# Antibody variants at a helix-and-loop surface of NIF3

The surface of NGG1p interacting factor NIF3 covered by this antibody Fv includes helices bearing acidic side chains, a loop with exposed backbone, and a neighbouring patch of aromatic and aliphatic residues. All structures and binding outcomes here are predictions from a modelled interface, not measurements.

NIF3 sequence: MKPTEKVKIQVYCPKSHADEVRLAIGDAGGGIIGNYTYCAFISQGKGYFLPQTGADPYLGEIGRIEEVEEVKIEFVCEKNKVKEVVKAIEKAHPYEEIPMDIFPLCNLDEFKLNEQDS

Starting Fv: VH: EVQLVESGGGLVQPGRSLRLSCTASGFTFSDYFMSWVRQAPGKGLEWVAEIDYKSSEYHTEYAESVKGRFTISRDDSKSIVYLQMNSLRTEDTALYYCTRRVRSKGKGPPGGFYFMDVWGKGTTVTVSS VL: DIQMTQSPSSVSASVGDRVTITCRASQSIDTNLNWYQQKPGKAPKLLIYAAKILHSGVPSRFSGSGSGTDFTLTISSLQPEDFASYFCQQSFEKPWTFGGGTKVEME

Backbone model:
Amino acid sequence: MKPTEKVKIQVYCPKSHADEVRLAIGDAGGGIIGNYTYCAFISQGKGYFLPQTGADPYLGEIGRIEEVEEVKIEFVCEKNKVKEVVKAIEKAHPYEEIPMDIFPLCNLDEFKLNEQDS
Amino acid sequence: EVQLVESGGGLVQPGRSLRLSCTASGFTFSDYFMSWVRQAPGKGLEWVAEIDYKSSEYHTEYAESVKGRFTISRDDSKSIVYLQMNSLRTEDTALYYCTRRVRSKGKGPPGGFYFMDVWGKGTTVTVSS
Amino acid sequence: DIQMTQSPSSVSASVGDRVTITCRASQSIDTNLNWYQQKPGKAPKLLIYAAKILHSGVPSRFSGSGSGTDFTLTISSLQPEDFASYFCQQSFEKPWTFGGGTKVEME
């Protein structure tokens, strides 16, 4: 089974920055599904962190668990646009160390039941 | 020195239009979001509109009270932000400030914040019959 | 929209006094709160961002505290140039909203 030319990306950011990060993704060509652009799914939640020595916590304390209102922004992206999308996220995101995951996707066409040449 | 200078205010009848300008100097204008904030006589401050710095597409946002009537735009080559105000109402009477909005960075959570660090002197818009 | 309720609406004080101004948000805004100073006939000026971080050039007699819904601006020893109006502003969710202001005036 071969990966597609698409990946799924998910990025976490503070709720206050959700709209600007989402728009930056779409501007860079992330979230294109057919004739629809700016496609993304957003879920709300809380991020939990335990800053260690060297974390440079702005408003928290080293060694104390911190809680932040966050969103997870999920979208599909063509592999050839990932570099541009990641760069756009970095520019819009409030953190230099951005929590972001990139997942390969299977090709859906390999699972279609109506293939005639099996 | 970083400066913002508004112009284009005046007295105008309801239903008419007016265009405000804000000339920026002393910083790289094309790197910043720009906003308009207004202050009615004897009242507090109200955020009106903002425009991003993205060179390929400028995303804009508006307060609900002005959506559909006001249009924010910018000319990065001239370092000017505009506010086109159509279908003016008496409740639009205010001192209109141009502001520079900053998106700061932090290393990780909970870093990074929005604030308006530079304000102009404002230009007065009076809407009355 | 997030409503910002500021109190008191005015305070009479003398040079050297400690002045405390409060601001309450209608929902949690974490630490996304700014404080601005506005002198009569002048534009607002940023004092504090992120609830407690002093903007460059702001005297250390100004301090901010709070998170969630309740925030405080404190002037530890009022100076003649501090007679002004003060506004809080949330930057958590658009539209950005301001408190109604607090006028600090000479007793």
């Amino acid at each position: 089974m071969k990966p597609t030319e698409k990946v799924k990306i998910q990025v976490y950011c503070p709720k206050s920055h959700a709209d600007e990060v989402r728009l930056a993704i779409g501007d860079a060509g992330g979230g294109i599904i057919g004739n629809y652009t700016y496609c993304a799914f957003i879920s709300q939640g809380k991020g939990y962190f335990l800053p260690q020595t060297g974390a440079d916590p702005y408003l928290g304390e080293i060694g104390r668990i911190e809680e932040v209102e966050e969103v997870k922004i999920e979208f599909v992206c063509e592999k050839n646009k990932v570099k541009e999308v990641v760069k756009a996220i970095e520019k819009a995101h409030p953190y230099e160390e951005i929590p972001m995951d990139i997942f390969p996707l299977c090709n859906l066409d390999e699972f279609k039941l109506n293939e005639q040449d099996s | 020195e970083v400066q913002l200078v508004e112009s284009g205010g005046g007295l105008v009848q309801p239903g008419r239009s007016l265009r405000l300008s804000c000339t920026a100097s002393g910083f790289t204008f094309s790197d910043y979001f720009m906003s308009w904030v207004r202050q009615a006589p004897g009242k507090g401050l109200e955020w009106v509109a903002e425009i991003d710095y993205k060179s390929s597409e400028y995303h804009t946002e508006y307060a609900e009270s002005v959506k559909g009537r006001f249009t924010i735009s910018r000319d990065d080559s001239k370092s000017i932000v505009y506010l086109q105000m159509n279908s003016l109402r008496t409740e639009d009477t205010a001192l209109y400030y141009c502001t520079r909005r900053v998106r700061s960075k932090g290393k990780g959570p909970p870093g990074g914040f929005y604030f308006m660090d530079v304000w102009g002197k404002g230009t007065t818009v009076t809407v009355s019959s | 929209d997030i409503q910002m309720t500021q109190s008191p609406s005015s305070v009479s004080a003398s040079v050297g006094d400690r002045v405390t101004i409060t601001c309450r948000a209608s929902q949690s805004i974490d630490t996304n709160l700014n404080w601005y100073q506005q002198k009569p006939g002048k534009a607002p000026k940023l004092l504090i961002y992120a609830a407690k971080i002093l903007h460059s050039g702001v005297p250390s007699r100004f301090s901010g505290s709070g998170s969630g819904t309740d925030f405080t601006l404190t002037i530890s020893s009022l100076q003649p140039e501090d007679f002004a109006s003060y506004f809080c502003q949330q930057s958590f969710e658009k539209p950005w909203t301001f408190g109604g202001g607090t006028k600090v005036e000479m007793e």

Antibody residues are labelled VH or VL and numbered sequentially along each chain. Each variant is built on and compared with the template, the best design so far, which is initially the starting Fv.

## The VH loops and the acidic helix

VH F33L/P110E, in CDR-H1 and CDR-H3, is predicted to weaken binding. In the template, VH Phe33 rests against NIF3 Glu20 and VH Pro110 against NIF3 Leu59. The variant cannot be placed reliably on the target. Losing an aromatic ring or putting a charge beside a leucine could each be costly, but their effects cannot be separated.

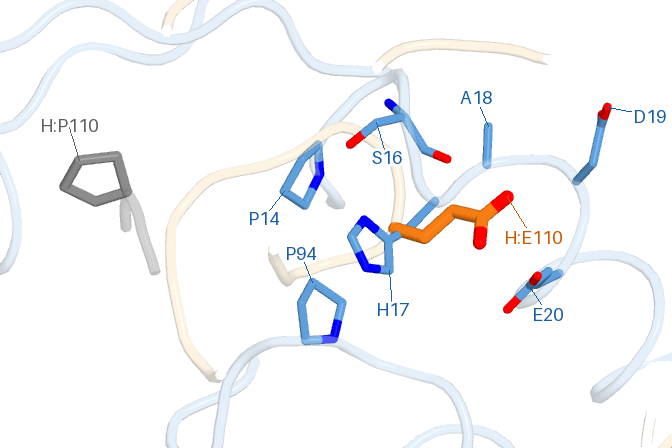
VH P110E, overlaid on the template's pose, is shown with NIF3 residues including His17, Glu20 and Pro94 (old side chain gray, new orange, target blue). Throughout, dashed lines are the polar contacts of just the one model drawn; the description keeps to bonds found in a majority of the models.

With VH K54Y in CDR-H2, predicted binding is about the same. The lysine has no stable partner, whereas the tyrosine lies against NIF3 Glu20 and hydrogen-bonds to it. The new bond may only repay the cost of stripping water from the carboxylate. The template stays as it is.

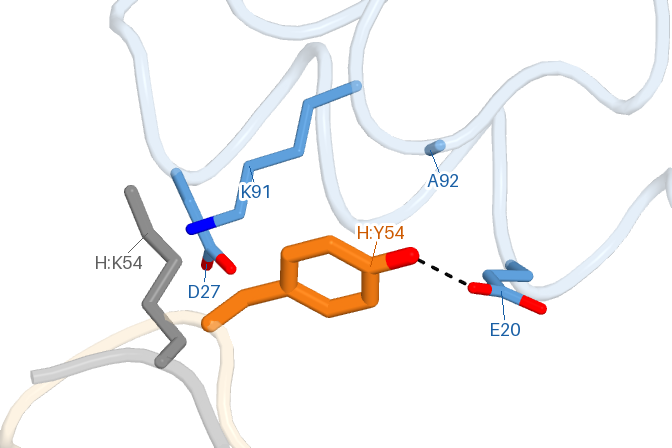
VH K54Y is shown with NIF3 Glu20, Asp27, Lys91 and Ala92.

VH E57K, also in CDR-H2, is predicted to strengthen binding. The glutamate holds a negative charge close to NIF3 Asp27, and the lysine packs against that same residue. Replacing repulsion with a complementary charge probably explains the gain, although no salt bridge appears. This variant becomes the template.

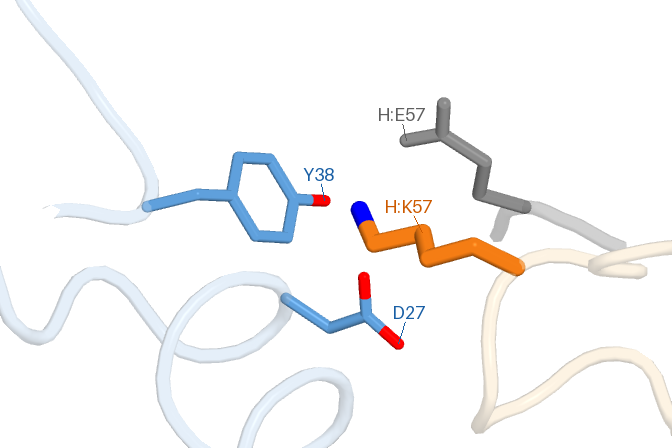
VH E57K is shown with NIF3 Asp27 and Tyr38.

With VH D52H in the same loop, the modelled interaction gets much stronger. The aspartate makes no lasting contact in the template, and the histidine only grazes NIF3 Glu20 and Leu23, so direct contacts do not explain the gain. Removing another negative charge near the acidic helix is a plausible cause. VH His52 is carried forward with VH Lys57.

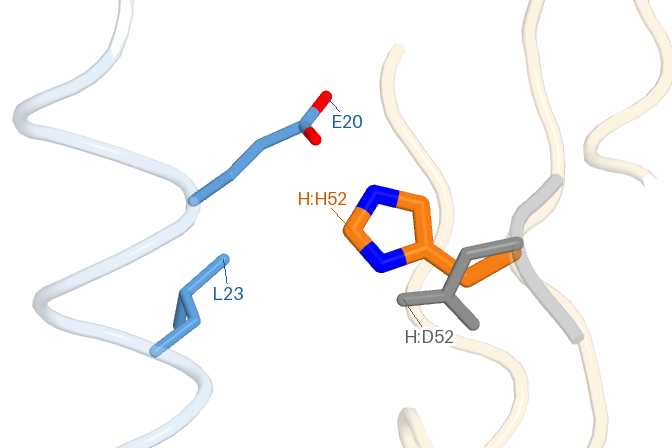
VH D52H is shown with NIF3 Glu20 and Leu23.

The CDR-H2 variant VH H59G is far less likely to bind, by the model. The histidine lies across NIF3 Leu23 and Asp27 and hydrogen-bonds to the aspartate. The variant has no dependable docked structure, but glycine cannot supply those side-chain contacts and may also loosen the loop.

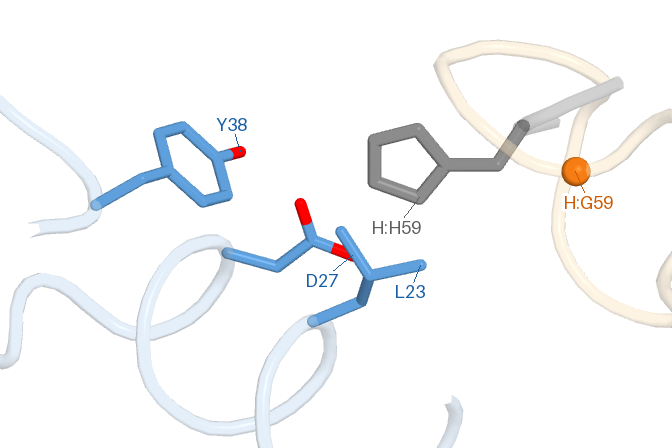
VH H59G is shown with NIF3 Leu23, Asp27 and Tyr38.

## CDR-H3 and the adjoining CDR-H2

VH G111H, in CDR-H3, is predicted to impair binding severely. The glycine brushes NIF3 Tyr58, Pro94 and Tyr95. Histidine contacts NIF3 Asp56, Tyr58 and Tyr95 and hydrogen-bonds to the Asp56 backbone, but neighbouring VH Gly112 loses its backbone hydrogen bond with NIF3 Pro94. The added bulk may distort the loop at a cost greater than the new contacts return.

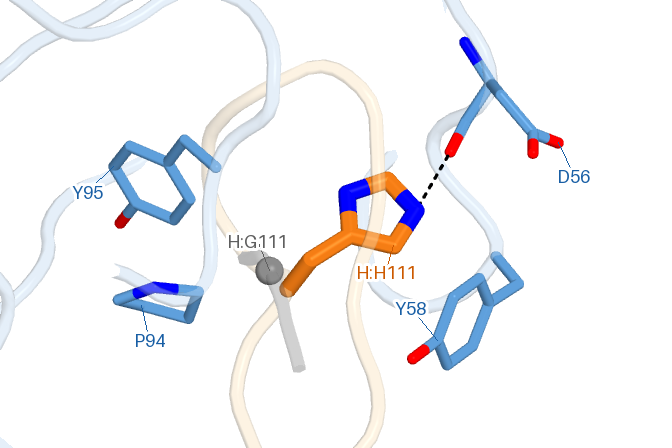
VH G111H is shown with NIF3 Asp56, Tyr58, Pro94 and Tyr95.

Back in CDR-H2, VH K57T is predicted to bind worse. Threonine scarcely reaches NIF3 Asp27, against which the lysine rests, and VH Ser55 switches its hydrogen bond from NIF3 Lys91 to Asp27. Since lysine outperforms both glutamate and threonine, its length or positive charge seems to add something beyond relief of repulsion.

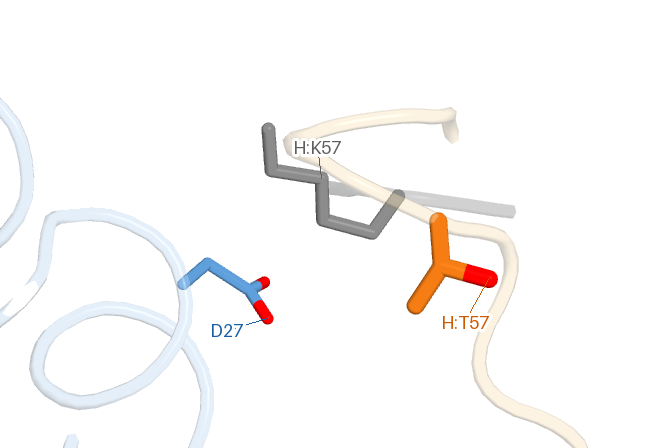
VH K57T is shown with NIF3 Asp27.

When VH H52Q/G106A alters CDR-H2 and CDR-H3 together, the modelled interaction gets weaker. Glutamine skims NIF3 Glu20 and Leu23 as histidine does, and alanine keeps the glycine's backbone hydrogen bonds with NIF3 Pro94 and Glu96. Elsewhere, VH Arg103 loses its salt bridge to NIF3 Glu20, and VH Gly112 its bond to NIF3 Pro94. These indirect changes may account for the decline, which cannot be assigned to either substitution.

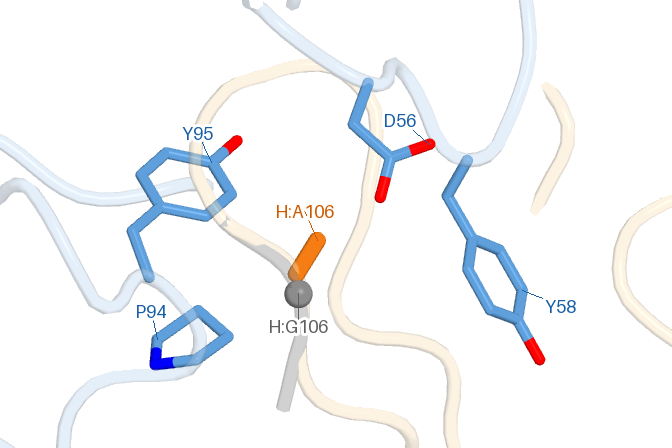
VH G106A is shown with NIF3 Asp56, Tyr58, Pro94 and Tyr95.

VH K105Y, in CDR-H3, is predicted to weaken binding greatly. The lysine hydrogen-bonds to the backbone of NIF3 Glu90 and His93, where a helix gives way to a loop. Exposed carbonyls at a helix end generally suit an ammonium group, and a rigid, neutral tyrosine is probably a poor replacement. The variant's own placement is too uncertain to interpret.

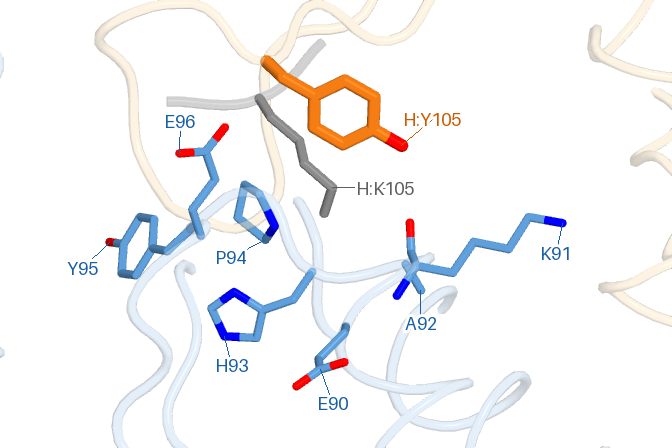
VH K105Y, overlaid on the template's pose, is shown with NIF3 Glu90 through Glu96.

Further along CDR-H3, VH G112L is predicted to bind much worse. The glycine approaches closely enough for a backbone hydrogen bond with NIF3 Pro94. No reliable binding geometry emerges with leucine, which may not fit the space or the backbone conformation.

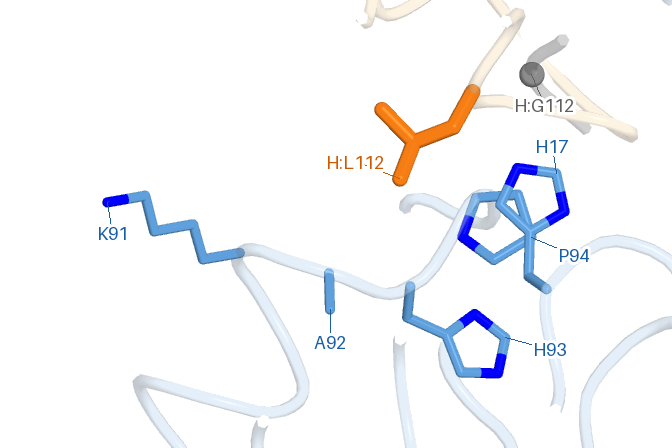
VH G112L is shown with NIF3 His17 and Lys91 through Pro94.

## Around NIF3 Tyr58 and Leu59

VL A50I, in CDR-L2, makes the Fv much less likely to bind, by the model. Alanine lightly touches NIF3 Tyr58 and Leu59, while isoleucine presses against both, and VL Glu93 gains a salt bridge to NIF3 Lys15. However, the bond from VH Gly112 to NIF3 Pro94 disappears, as does the contact of VL Phe92 with NIF3 Ser16. The branched side chain may shift how the Fv sits.

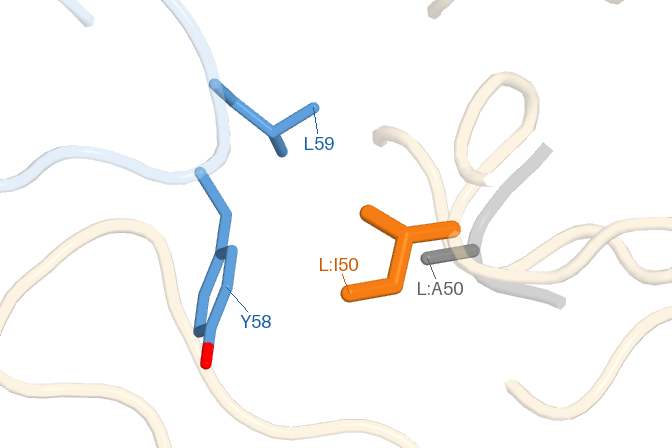
VL A50I is shown with NIF3 Tyr58 and Leu59.

With VH S104D in CDR-H3, the modelled interaction gets far weaker. Serine only just meets NIF3 Pro94, whereas aspartate contacts and hydrogen-bonds to NIF3 Tyr58. The same VH Gly112 and VL Phe92 contacts are lost again. An extra negative charge near an acidic surface, or a rearranged loop, could outweigh the new bond.

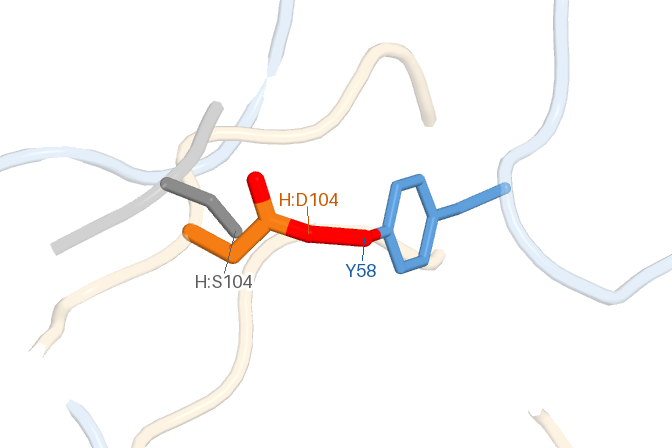
VH S104D is shown with NIF3 Tyr58.

VH P110L/VL T31Y, in CDR-H3 and CDR-L1, is predicted to improve binding. The proline sits on NIF3 Tyr58 and Leu59, while leucine reaches NIF3 Phe49, Leu59 and Val68. VL Tyr31 contacts NIF3 Leu59, as the threonine does. Fuller burial of this hydrophobic patch is a likely reason, although neither substitution is tested alone. The VH Gly112 backbone bond is lost here too, so its loss alone is unlikely to explain the earlier declines. Both substitutions join the template.

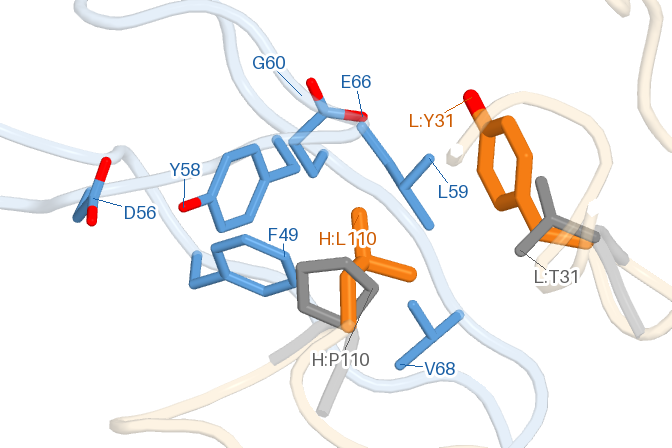
VH P110L/VL T31Y is shown with NIF3 residues including Phe49, Tyr58, Leu59 and Val68.

## CDR-H3 at NIF3 His17 and Glu20

VH Y114N leaves predicted binding essentially unchanged. Tyrosine lies against NIF3 His17 and Glu20 and hydrogen-bonds to the latter, while asparagine makes only glancing contact with NIF3 Ser16 and His17. New packing may compensate: VH His52, Arg103 and Leu110 meet NIF3 Glu20, His17 and Glu66, respectively. The template keeps its tyrosine.

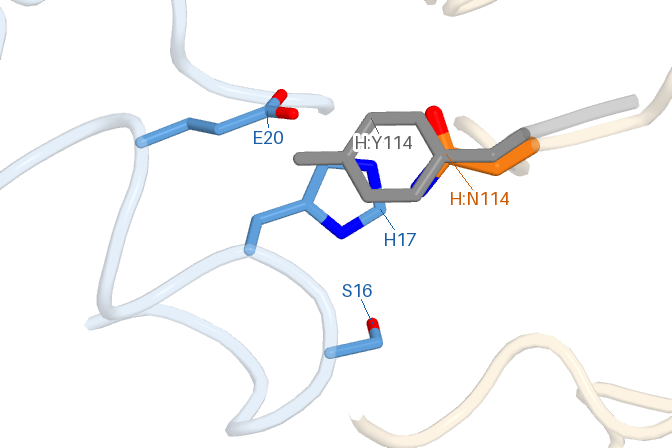
VH Y114N is shown with NIF3 Ser16, His17 and Glu20.

At the same position, VH Y114R is predicted to impair binding sharply. Arginine might seem a natural partner for NIF3 Glu20, yet the variant yields no trustworthy complex. Because asparagine is tolerated, losing the tyrosine's contacts is an insufficient explanation. A long cation may be hard to accommodate where VH Arg101 and Arg103 already pair with that glutamate.

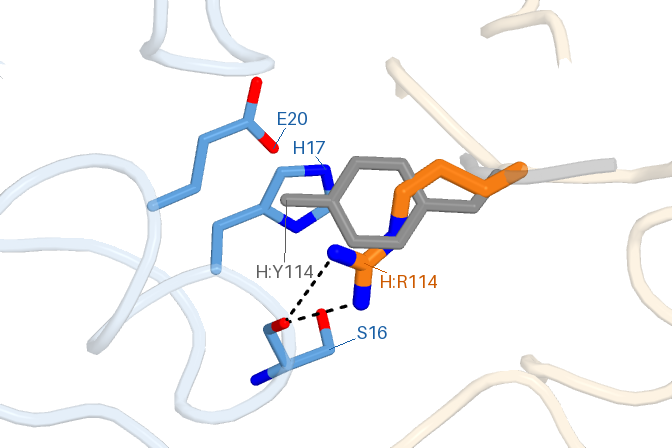
VH Y114R is shown with NIF3 Ser16, His17 and Glu20.

VH R103F is predicted to bind worse. Arginine forms a salt bridge with NIF3 Glu20 and touches NIF3 Ala92. Phenylalanine packs against NIF3 His17, Ala92 and Pro94 but cannot pair with the acid, and VH Gly106 loses its backbone bonds to NIF3 Pro94 and Glu96. The extra packing apparently does not make up for these polar interactions.

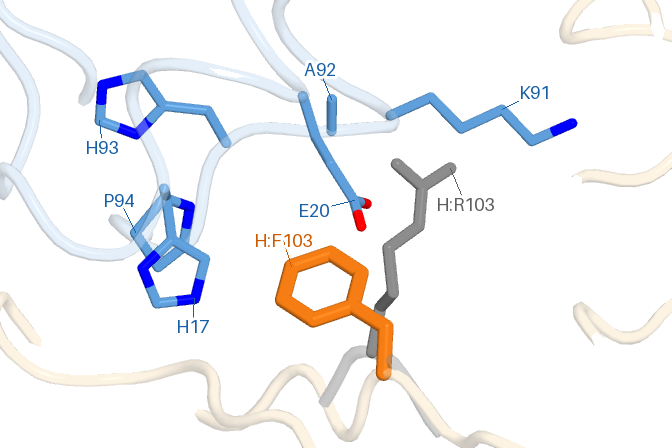
VH R103F is shown with NIF3 His17, Glu20 and Lys91 through Pro94.

## The interface as a whole

The best design carries VH D52H/E57K/P110L and VL T31Y. It is predicted to bind far better than the starting Fv, with moderate confidence in its modelled interface.

Final Fv: VH: EVQLVESGGGLVQPGRSLRLSCTASGFTFSDYFMSWVRQAPGKGLEWVAEIHYKSSKYHTEYAESVKGRFTISRDDSKSIVYLQMNSLRTEDTALYYCTRRVRSKGKGPLGGFYFMDVWGKGTTVTVSS VL: DIQMTQSPSSVSASVGDRVTITCRASQSIDYNLNWYQQKPGKAPKLLIYAAKILHSGVPSRFSGSGSGTDFTLTISSLQPEDFASYFCQQSFEKPWTFGGGTKVEME

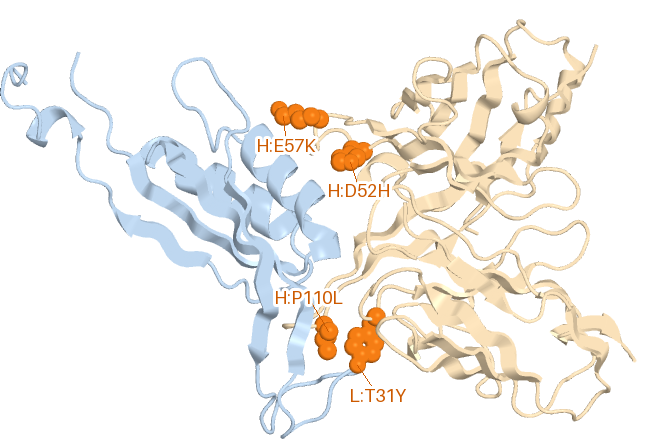
The final complex is shown with NIF3 in pale blue, the Fv in pale orange and the substituted side chains as orange spheres.

Along the acidic helix, the predictions favor complementary charge and hydrogen bonding at particular positions. VH Lys57 and His59 face NIF3 Asp27, histidine is preferred to aspartate at VH 52, and VH Arg103 pairs with NIF3 Glu20 alongside the untested VH Arg101. VH 114 accepts the neutral, polar tyrosine or asparagine but not arginine, so positive charge is not favored everywhere.

Along NIF3 Glu90 to Glu97, they favor a CDR-H3 that engages the target's backbone through VH Lys105 and the main chain of VH Gly106 and Lys107, with glycine kept at VH 111 and 112. At the patch formed by NIF3 Phe49, Leu59 and Val68, they favor hydrophobic VH Leu110 together with aromatic VL Tyr31, while VL 50 stays small.

The predictions argue against acidic side chains at VH 52, 57 and 104, and against added bulk at VH 111, VH 112 and VL 50. Several variants gain local contacts yet are predicted to bind much worse, so a new contact is best judged alongside what it disturbs elsewhere.